# Tuning a minibinder against a Bradyrhizobium TOBE domain-containing protein

The starting design is a 64-residue minibinder that threads its first strand between strands of its target, a TOBE domain-containing protein from Bradyrhizobium shewense (possibly a single domain of it). All structures and binding outcomes here are computed predictions, with no assay behind them.

Target sequence: MVFQPPVLLMDEPLGALDKKLREELQIEIKTLHASLGVTIIYVTHDQEEALTMSDRIAVMDKGRIQQLGSPVSLYHKPISSFVADFIGKMNFLNGVVTGLGDRRIDIAVSGQTLNVAQSQIGGHEDITVGRSVRIAARPESLSPTEESERAIACEIETSIFLGAHRTLIVRTEDGTQLQVQIPSSHLESGVPPRGRTFVRLDPTTVRVFAGEV

Starting binder: SDRYFLVILENPKSKITTFSVKAKDKELQKSFIESIKELGKELDVEATLETDGLTVKVTIKKKD

Backbone model:
């Protein structure tokens, strides 16, 4: 049996097309993959394409794999702040480790204490009390809330309606800018379009990395 | 640039995969070759690379 290998362009062959034609070619690549029964590997600089097309993604930097895994794994469990920042949108906040428990860590961030599992720490770096850390939180893992000791005081700078959700761009008291994604099903819960608001981090979904932003 | 994604569409039943990539220029060709070598090492597979101009023929063979 003679195979005819597919010819792939290395320089984002899908990235220059309009959205509809790109979506059609993505379907054709998926169909070709299924019908030919071969592995297909190609290059893209477009994170949305990588997340939607792949069985697995290799995040590359200078010819080295930074992380290899499923789209879901890379998005939710990046092993480094580099990967976390490179795939999808990500907020970074500075924090300091204030307590170590058996399987949990306390972090002071923006005047609040965040309690996270040790499994949420990226990399293999030792975390000790007093260590500076970066907390990575996806826009969809931040939510507007009422004033409380567990909420971060913010000023809404921009509100962008995108249909299925709204994106808020907010600024903390220390000047950190955050993106907050609110599902449209939650928009009528009293969040103002402007002014002060309070934001809660979801402690179960954040990632923690050593170092500062 | 030096930062990008490799999209991998797998076939779990395939033991040998061959494909060709025509690079836009020599810099991208070199970067692609390095990426495939690293990927072969990470996946513990045999990766053979043959070049013809800007074209790279890649053969990936799963180990026993």
């Amino acid at each position: 049996m003679v195979f005819q290998p597919p010819v792939l362009l290395m320089d984002e062959p899908l990235g220059a097309l309009d959205k509809k034609l790109r979506e059609e070619l993505q379907i054709e690549i998926k169909t070709l993959h299924a019908s030919l029964g071969v592995t297909i590997i190609y290059v893209t600089h477009d994170q949305e394409e990588a997340l939607t097309m792949s069985d697995r993604i290799a995040v590359m930097d200078k010819g080295r794999i930074q992380q290899l895994g499923s789209p879901v794994s890379l998005y939710h469990k990046p092993i480094s702040s580099f990967v976390a920042d490179f795939i999808g949108k990500m907020n970074f906040l500075n924090g300091v480790v204030t307590g170590l428990g058996d399987r949990r860590i306390d972090i002071a961030v923006s005047g609040q204490t965040l309690n996270v599992a040790q499994s949420q720490i990226g990399g293999h770096e030792d975390i000790t009390v007093g260590r500076s850390v970066r907390i990575a939180a996806r826009p969809e893992s931040l939510s507007p809330t009422e004033e409380s000791e567990r909420a971060i005081a913010c000023e809404i700078e921009t509100s962008i309606f995108l249909g299925a959700h709204r994106t808020l761009i907010v600024r903390t008291e220390d000047g950190t800018q955050l993106q907050v994604q609110i599902p449209s099903s939650h928009l009528e819960s009293g969040v103002p379009p402007r002014g002060r608001t309070f934001v809660r981090l979801d402690p179960t979904t954040v990632r923690v990395f050593a170092g500062e932003v | 640039s030096d930062r990008y994604f490799l999209v991998i569409l797998e076939n779990p039943k395939s033991k040998i995969t061959t494909f060709s990539v025509k690079a836009k220029d020599k810099e991208l060709q070199k970067s692609f070759i390095e990426s495939i070598k690293e990927l072969g090492k990470e996946l513990d597979v045999e990766a053979t690379l043959e070049t013809d101009g800007l074209t790279v023929k890649v053969t990936i063979k799963k180990k026993d």

Binder Phe5, Val7 and Leu9 make backbone hydrogen bonds with target Thr44, Tyr42 and Ile40. Along the strand's other edge, binder Tyr4, Leu6 and Ile8 pair with the target segment from Met60 back to Asp55. The following binder loop passes target Gly37 to Thr39, while the binder's first helix lies against target Met60, Arg64, Ile65 and Leu68.

Every mutation is in the binder, and each mutant is built on the parent, meaning the best design so far.

## 1. p.Ile8Val

The p.Ile8Val mutant is predicted to bind more weakly than the starting design, which remains the parent. Binder Ile8 rests against target Ile41 and Arg56. Valine is one carbon smaller and may fill that space less well, but the mutant has no reliable pose to confirm this.

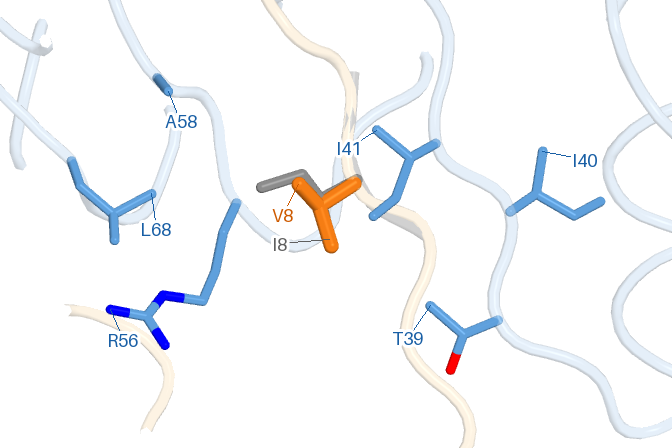
Close-up of p.Ile8Val, with the old side chain gray, the new one orange and target residues, including Ile41 and Arg56, blue. Only one of the repeated predictions is pictured each time, with dashes for its possible hydrogen bonds; some don't hold up in repeat predictions, and the text doesn't count them.

## 2. p.Asn11Gly

With p.Asn11Gly, the design ranks better and becomes the parent. This loop asparagine touches target Gly37 and Val38 and hydrogen bonds to the Gly37 backbone; glycine keeps only the backbone bond to target Thr39. Among other shifts, binder Pro12 now meets target Gly37, and binder Ile60 reaches target Ile41. Glycine's backbone freedom may let the loop settle more comfortably.

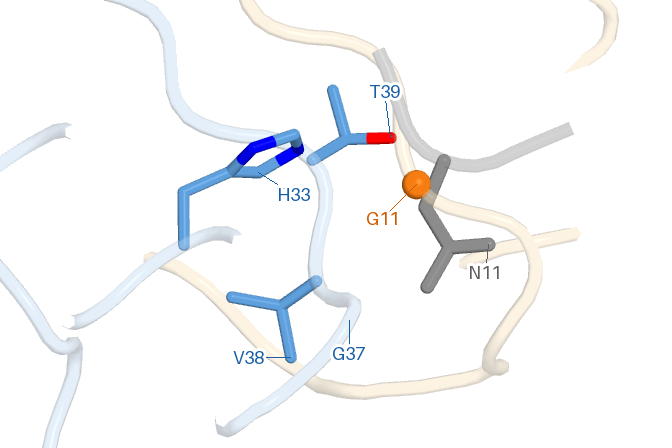
The p.Asn11Gly site beside target Gly37, Val38 and Thr39.

## 3. p.Lys15Glu

The p.Lys15Glu mutant ranks about level with the parent and is not kept. Lysine and glutamate both lie against target Val38, suggesting that the sign of the charge matters little at this loop position.

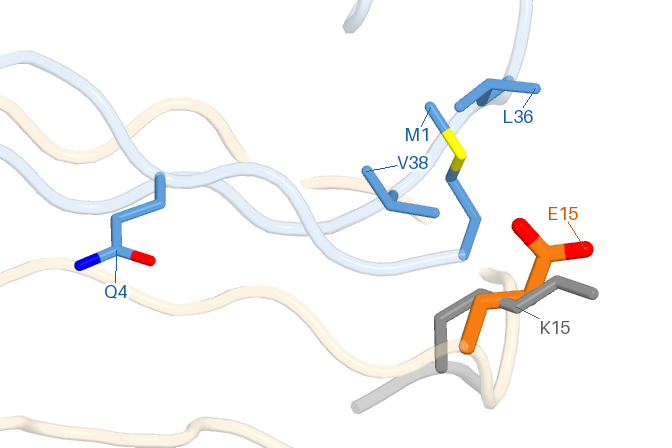
The p.Lys15Glu mutation with target Leu36 and Val38.

## 4. p.Val7Glu

Introducing p.Val7Glu makes the design rank worse. Binder Val7 sits among target Tyr42, Ala50, Met53 and Ser54. Glutamate keeps the strand pairing and adds hydrogen bonds to Tyr42 and Ser54, but loses Met53 and approaches target Glu49. Burying a carboxylate near another negative charge probably costs more than the new bonds return.

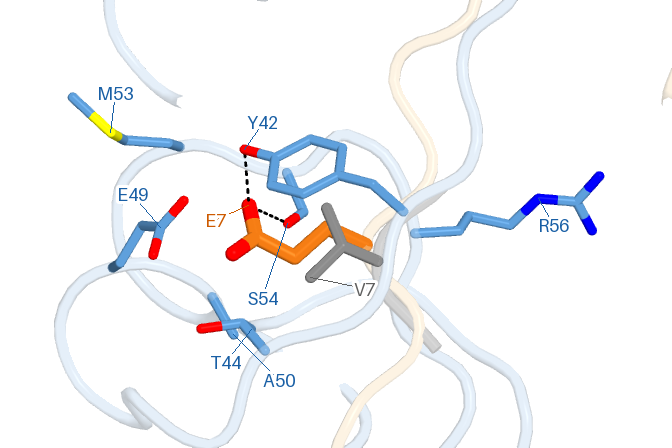
Target Tyr42, Glu49, Met53 and Ser54 around p.Val7Glu.

## 5. p.Phe5Ile and p.Ile8Leu

Together, p.Phe5Ile and p.Ile8Leu rank far worse, and the binder cannot be placed with confidence. In the parent, binder Phe5 fills a pocket that includes target Ala50, Ile57, Val59, Phe86 and Ile87. Isoleucine may underfill it, while leucine at position 8 changes the shape offered to target Ile41. Either could be responsible.

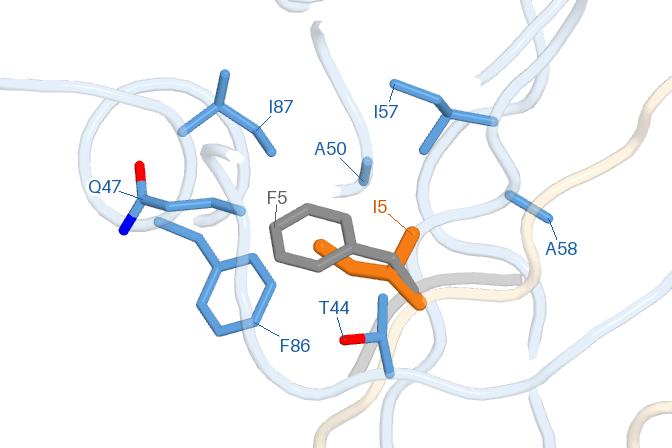
The p.Phe5Ile mutation among target Ala50, Ile57, Phe86 and Ile87.

## 6. p.Leu6Ala and p.Val7Glu

A mutant carrying p.Leu6Ala and p.Val7Glu is predicted to bind far more weakly, with no dependable pose. The glutamate alone does less harm on this same parent, so the alanine appears to deepen the loss. It likely removes the hydrophobic cover that binder Leu6 gives target Val43, Ala58 and Met60.

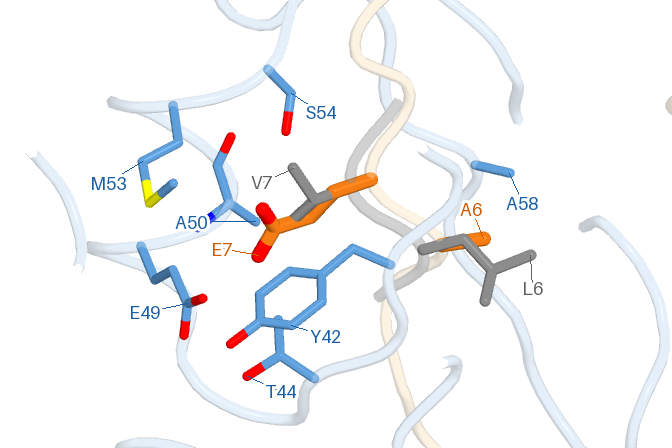
Mutations p.Leu6Ala and p.Val7Glu with target Tyr42, Glu49 and Ala58.

## 7. p.Asp2Glu and p.Leu6Glu

Combining p.Asp2Glu with p.Leu6Glu ranks far worse and leaves the binding mode uncertain. Binder Asp2 pairs with target Lys62 through its backbone, which glutamate could also do. A charge facing target Val43 and Met60 from position 6 is the likelier problem, though it is not tested alone.

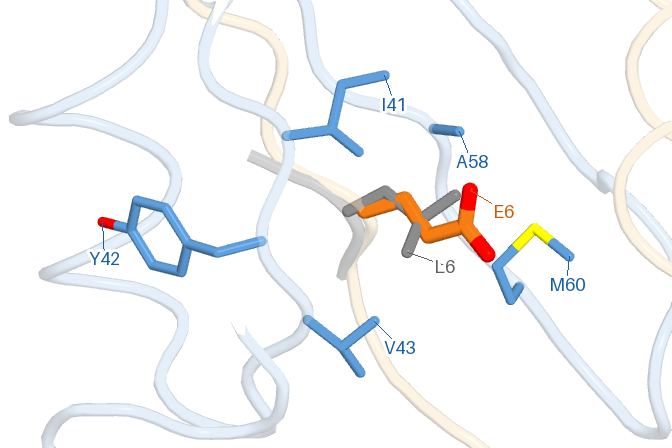
The p.Leu6Glu site with target Val43, Ala58 and Met60.

## 8. p.Leu6Met and p.Leu9Ile

The p.Leu6Met and p.Leu9Ile mutant is predicted to bind more weakly. Binder Met6 holds its backbone bond and still touches target Met60, but no longer packs against Val43 or Ala58. Binder Ile9 retains target His33 and Ile40 and adds Met53. The loss at position 6 may outweigh that gain, which would make shape as relevant as hydrophobicity.

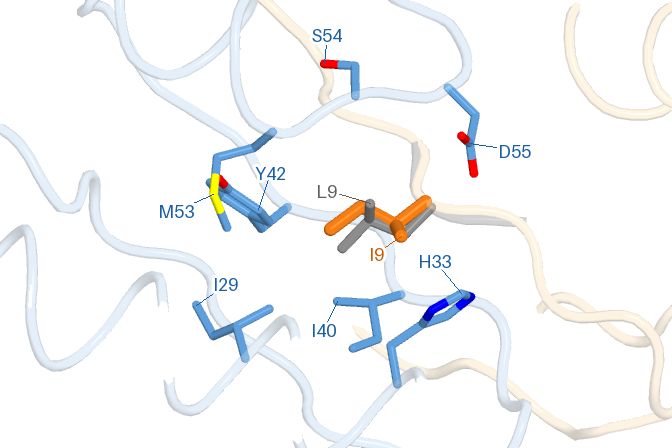
Target His33, Ile40 and Met53 around p.Leu9Ile.

## 9. p.Arg3Val and p.Ile16Arg

With p.Arg3Val and p.Ile16Arg, the design ranks worse. Valine still reaches target Phe82 and Phe86 but cannot replace the arginine's salt bridge to target Asp61, and neighbouring binder Asp2 lets go of target Lys62. Position 16 only grazes the target before and after, so the losses around position 3 are the more plausible cause.

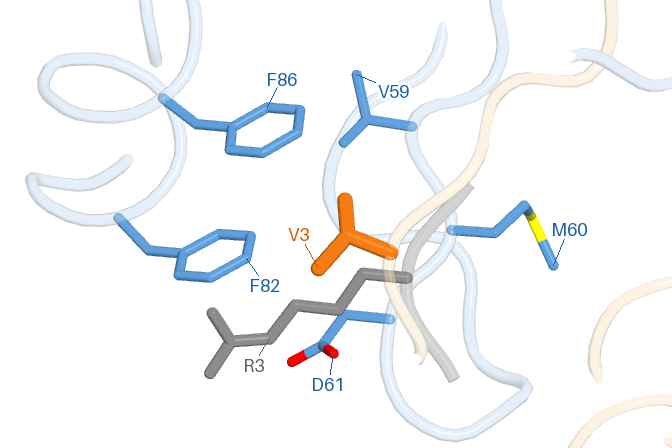
The p.Arg3Val mutation near target Asp61, Phe82 and Phe86.

## 10. p.Val7Tyr and p.Leu43Met

Pairing p.Val7Tyr with p.Leu43Met gives a mutant predicted to bind far more weakly, and no convincing complex emerges. Binder Leu43, in the helix, makes only marginal contact in the parent. Binder Val7 is closely surrounded by target Tyr42, Ala50, Met53 and Ser54, where tyrosine may simply be too large.

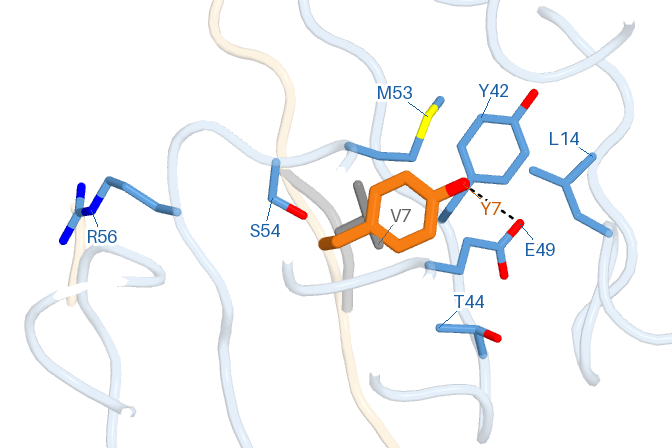
The p.Val7Tyr site among target Tyr42, Met53 and Ser54.

## 11. p.Val7Leu and p.Lys13Thr

The p.Val7Leu and p.Lys13Thr mutant ranks worse. Leucine trades target Met53 and Ser54 for Thr44 and Glu49, a more polar setting, and binder Ile8 loses target Ile41. In the loop, threonine gives up the backbone bond between binder Lys13 and target Gly37. Both changes could contribute.

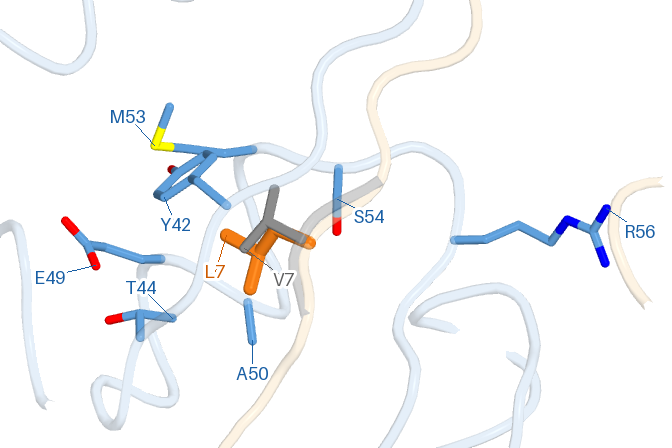
Target Tyr42, Thr44, Glu49 and Met53 around p.Val7Leu.

## 12. p.Glu10Thr and p.Gly11Tyr

Making p.Glu10Thr and p.Gly11Tyr together ranks far worse, without a trustworthy pose. Threonine cannot supply the salt bridge from binder Glu10 to target Arg56, and tyrosine may crowd or restrict the loop near target Thr39. The parent still carries only p.Asn11Gly.

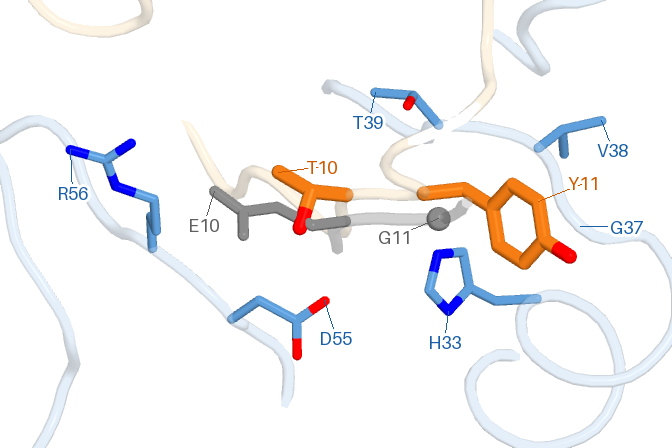
Mutations p.Glu10Thr and p.Gly11Tyr with target His33, Thr39, Asp55 and Arg56.

## 13. p.Ser14Gly and p.Ser31Asn

The p.Ser14Gly and p.Ser31Asn mutant is predicted to bind more tightly, and both mutations join the parent. In the helix, binder Ser31 touches only target Gly63. Asparagine reaches further, hydrogen bonding to the target's Lys62 backbone and to Arg64, while binder Glu34 gains a salt bridge to that arginine. This polar network is a likely explanation. Position 14 makes no lasting contact either way, although glycine could help through loop geometry.

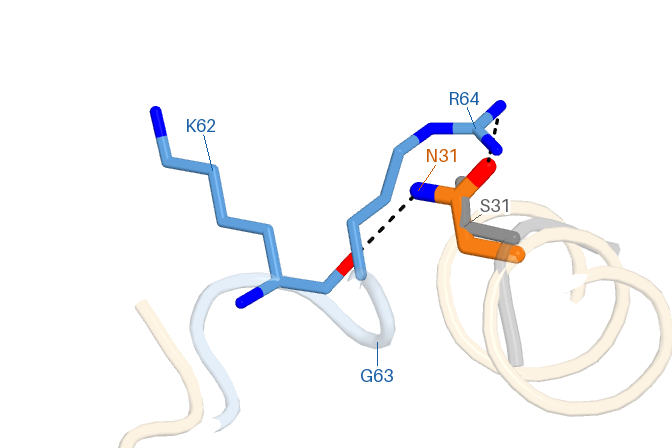
The p.Ser31Asn site beside target Lys62, Gly63 and Arg64.

## 14. p.Phe5Trp and p.Leu6Phe

With p.Phe5Trp and p.Leu6Phe, the design ranks far worse. Binder Trp5 keeps the pocket contacts except target Asp46, binder Phe6 adds target Ile41, and binder Phe32 loses its backbone bond to target Gly63. These modest changes hardly explain so large a drop, though enlarging adjacent side chains may strain the fit.

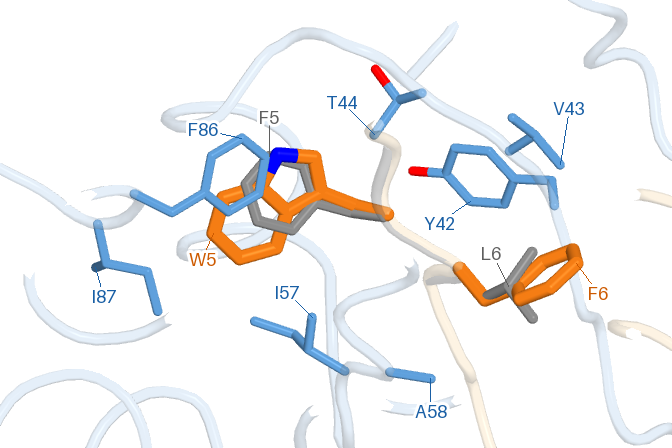
Mutations p.Phe5Trp and p.Leu6Phe among target Val43, Ile57, Ala58 and Phe86.

## 15. p.Asp2Lys and p.Val21Trp

A mutant with p.Asp2Lys and p.Val21Trp is predicted to bind far more weakly. Lysine keeps the backbone bond to target Lys62, and tryptophan on the second strand, like valine, only brushes the target. Elsewhere, binder Lys24 gains a salt bridge to target Asp11 while binder Lys13 loses target Gly37. The contacts leave the size of this loss unexplained.

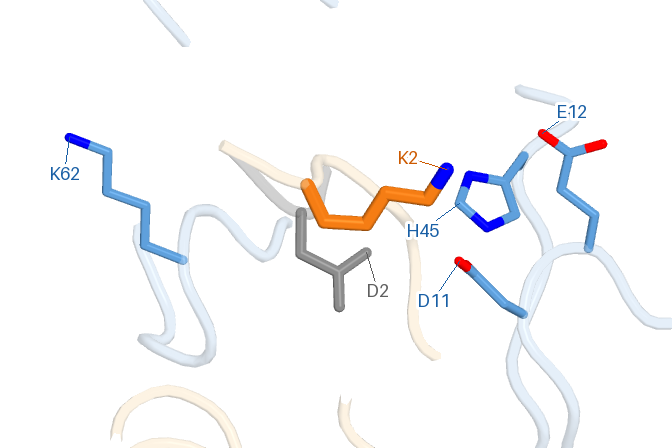
The p.Asp2Lys mutation with target Asp11, Glu12, His45 and Lys62.

## 16. p.Tyr4Phe and p.Gly11Ser

The combination of p.Tyr4Phe and p.Gly11Ser ranks worse. Phenylalanine preserves the tyrosine's contacts with target Val43, His45 and Met60. Serine engages target Gly37 and Val38 much as the original asparagine does, while Gly37 loses its packing with binder Pro12 and its backbone bond with binder Lys13. That resemblance suggests a side chain at position 11 competes with a better loop arrangement, though the missing tyrosine hydroxyl may also count.

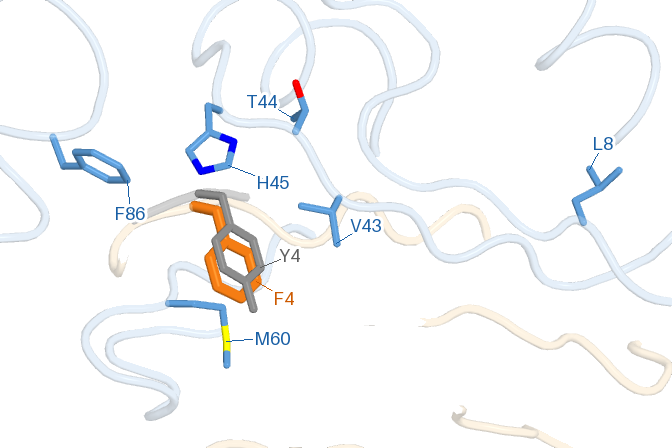
Target Val43, His45 and Met60 around p.Tyr4Phe.

## 17. p.Phe5Trp and p.Phe19Leu

With p.Phe5Trp and p.Phe19Leu, the mutant is predicted to bind more weakly. Tryptophan again loses target Asp46, and leucine on the second strand scarcely reaches target Ile41, where binder Phe19 packs. Both tryptophan mutants fall behind the same parent, hinting that the pocket prefers phenylalanine, but neither isolates that mutation.

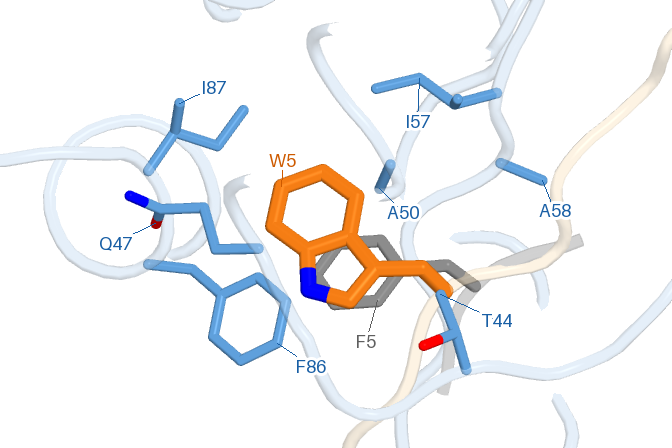
The p.Phe5Trp site among target Ala50, Ile57, Phe86 and Ile87.

## 18. p.Lys15Val and p.Thr17Ser

The p.Lys15Val and p.Thr17Ser mutant ranks better, and both mutations are kept. Position 15 moves from target Val38 to Thr39, and position 17 shifts its hydrogen bond from the backbone of target Thr39 to that of Ile41. Binder Gly14 and Ile16 gain backbone bonds to target Thr39, with Ile16 now covering target Val38, although binder Arg3 loses a bond to target His45. The segment seems to slide into a better-paired register, which cannot be credited to either mutation alone.

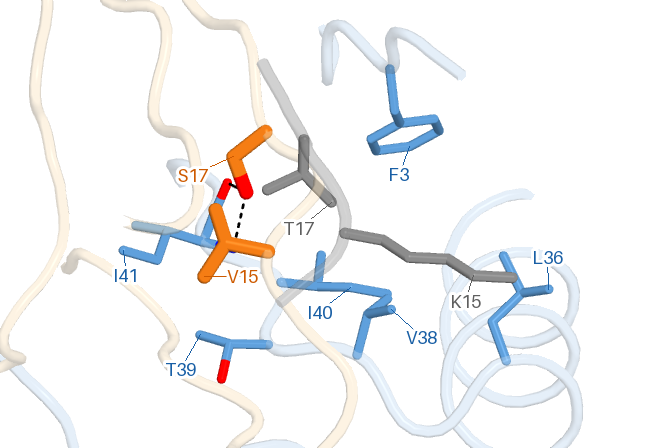
Mutations p.Lys15Val and p.Thr17Ser beside target Val38, Thr39 and Ile41.

## The resulting design and what the target wants

Mutant 18 is the best overall and ranks far better than the start, with a confidently predicted interface. It carries p.Asn11Gly, p.Ser14Gly, p.Lys15Val, p.Thr17Ser and p.Ser31Asn.

Final binder: SDRYFLVILEGPKGVISTFSVKAKDKELQKNFIESIKELGKELDVEATLETDGLTVKVTIKKKD

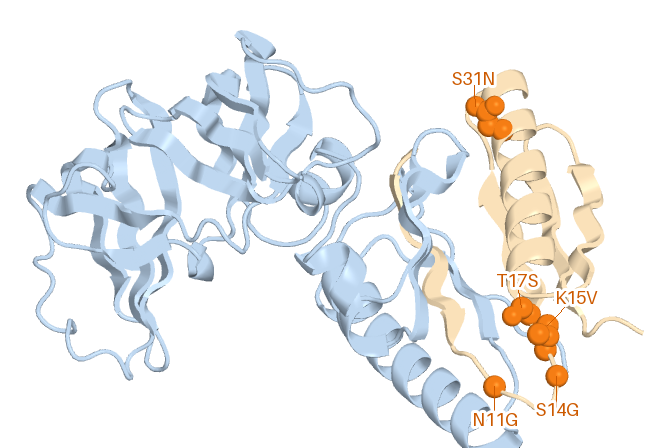
The whole final complex, with the target pale blue, the binder pale orange and side chains that differ from the start as orange spheres.

The predictions favor a binder strand paired along both edges, with closely fitted hydrophobic side chains. Binder Phe5 suits the pocket by target Ile57 and Phe86, Leu6 covers target Val43 and Met60, compact Val7 sits by target Ala50 and Met53, and Ile8 meets target Ile41. Binder Tyr4 and Leu9 extend this core, and salt bridges flank it, from binder Arg3 to target Asp61 and binder Glu10 to target Arg56.

The predicted gains come from around that strand. They favor glycine at binder position 11, a segment from 14 to 17 that can hydrogen bond along target Thr39 to Ile41, and polar helix residues such as binder Asn31 and Glu34 facing target Arg64.

The predictions argue against shortening binder Ile8 or putting an acid at position 7. With less certainty, because the mutations come in pairs, they also disfavor replacing Phe5 or Leu6, enlarging Val7, and giving up either flanking salt bridge.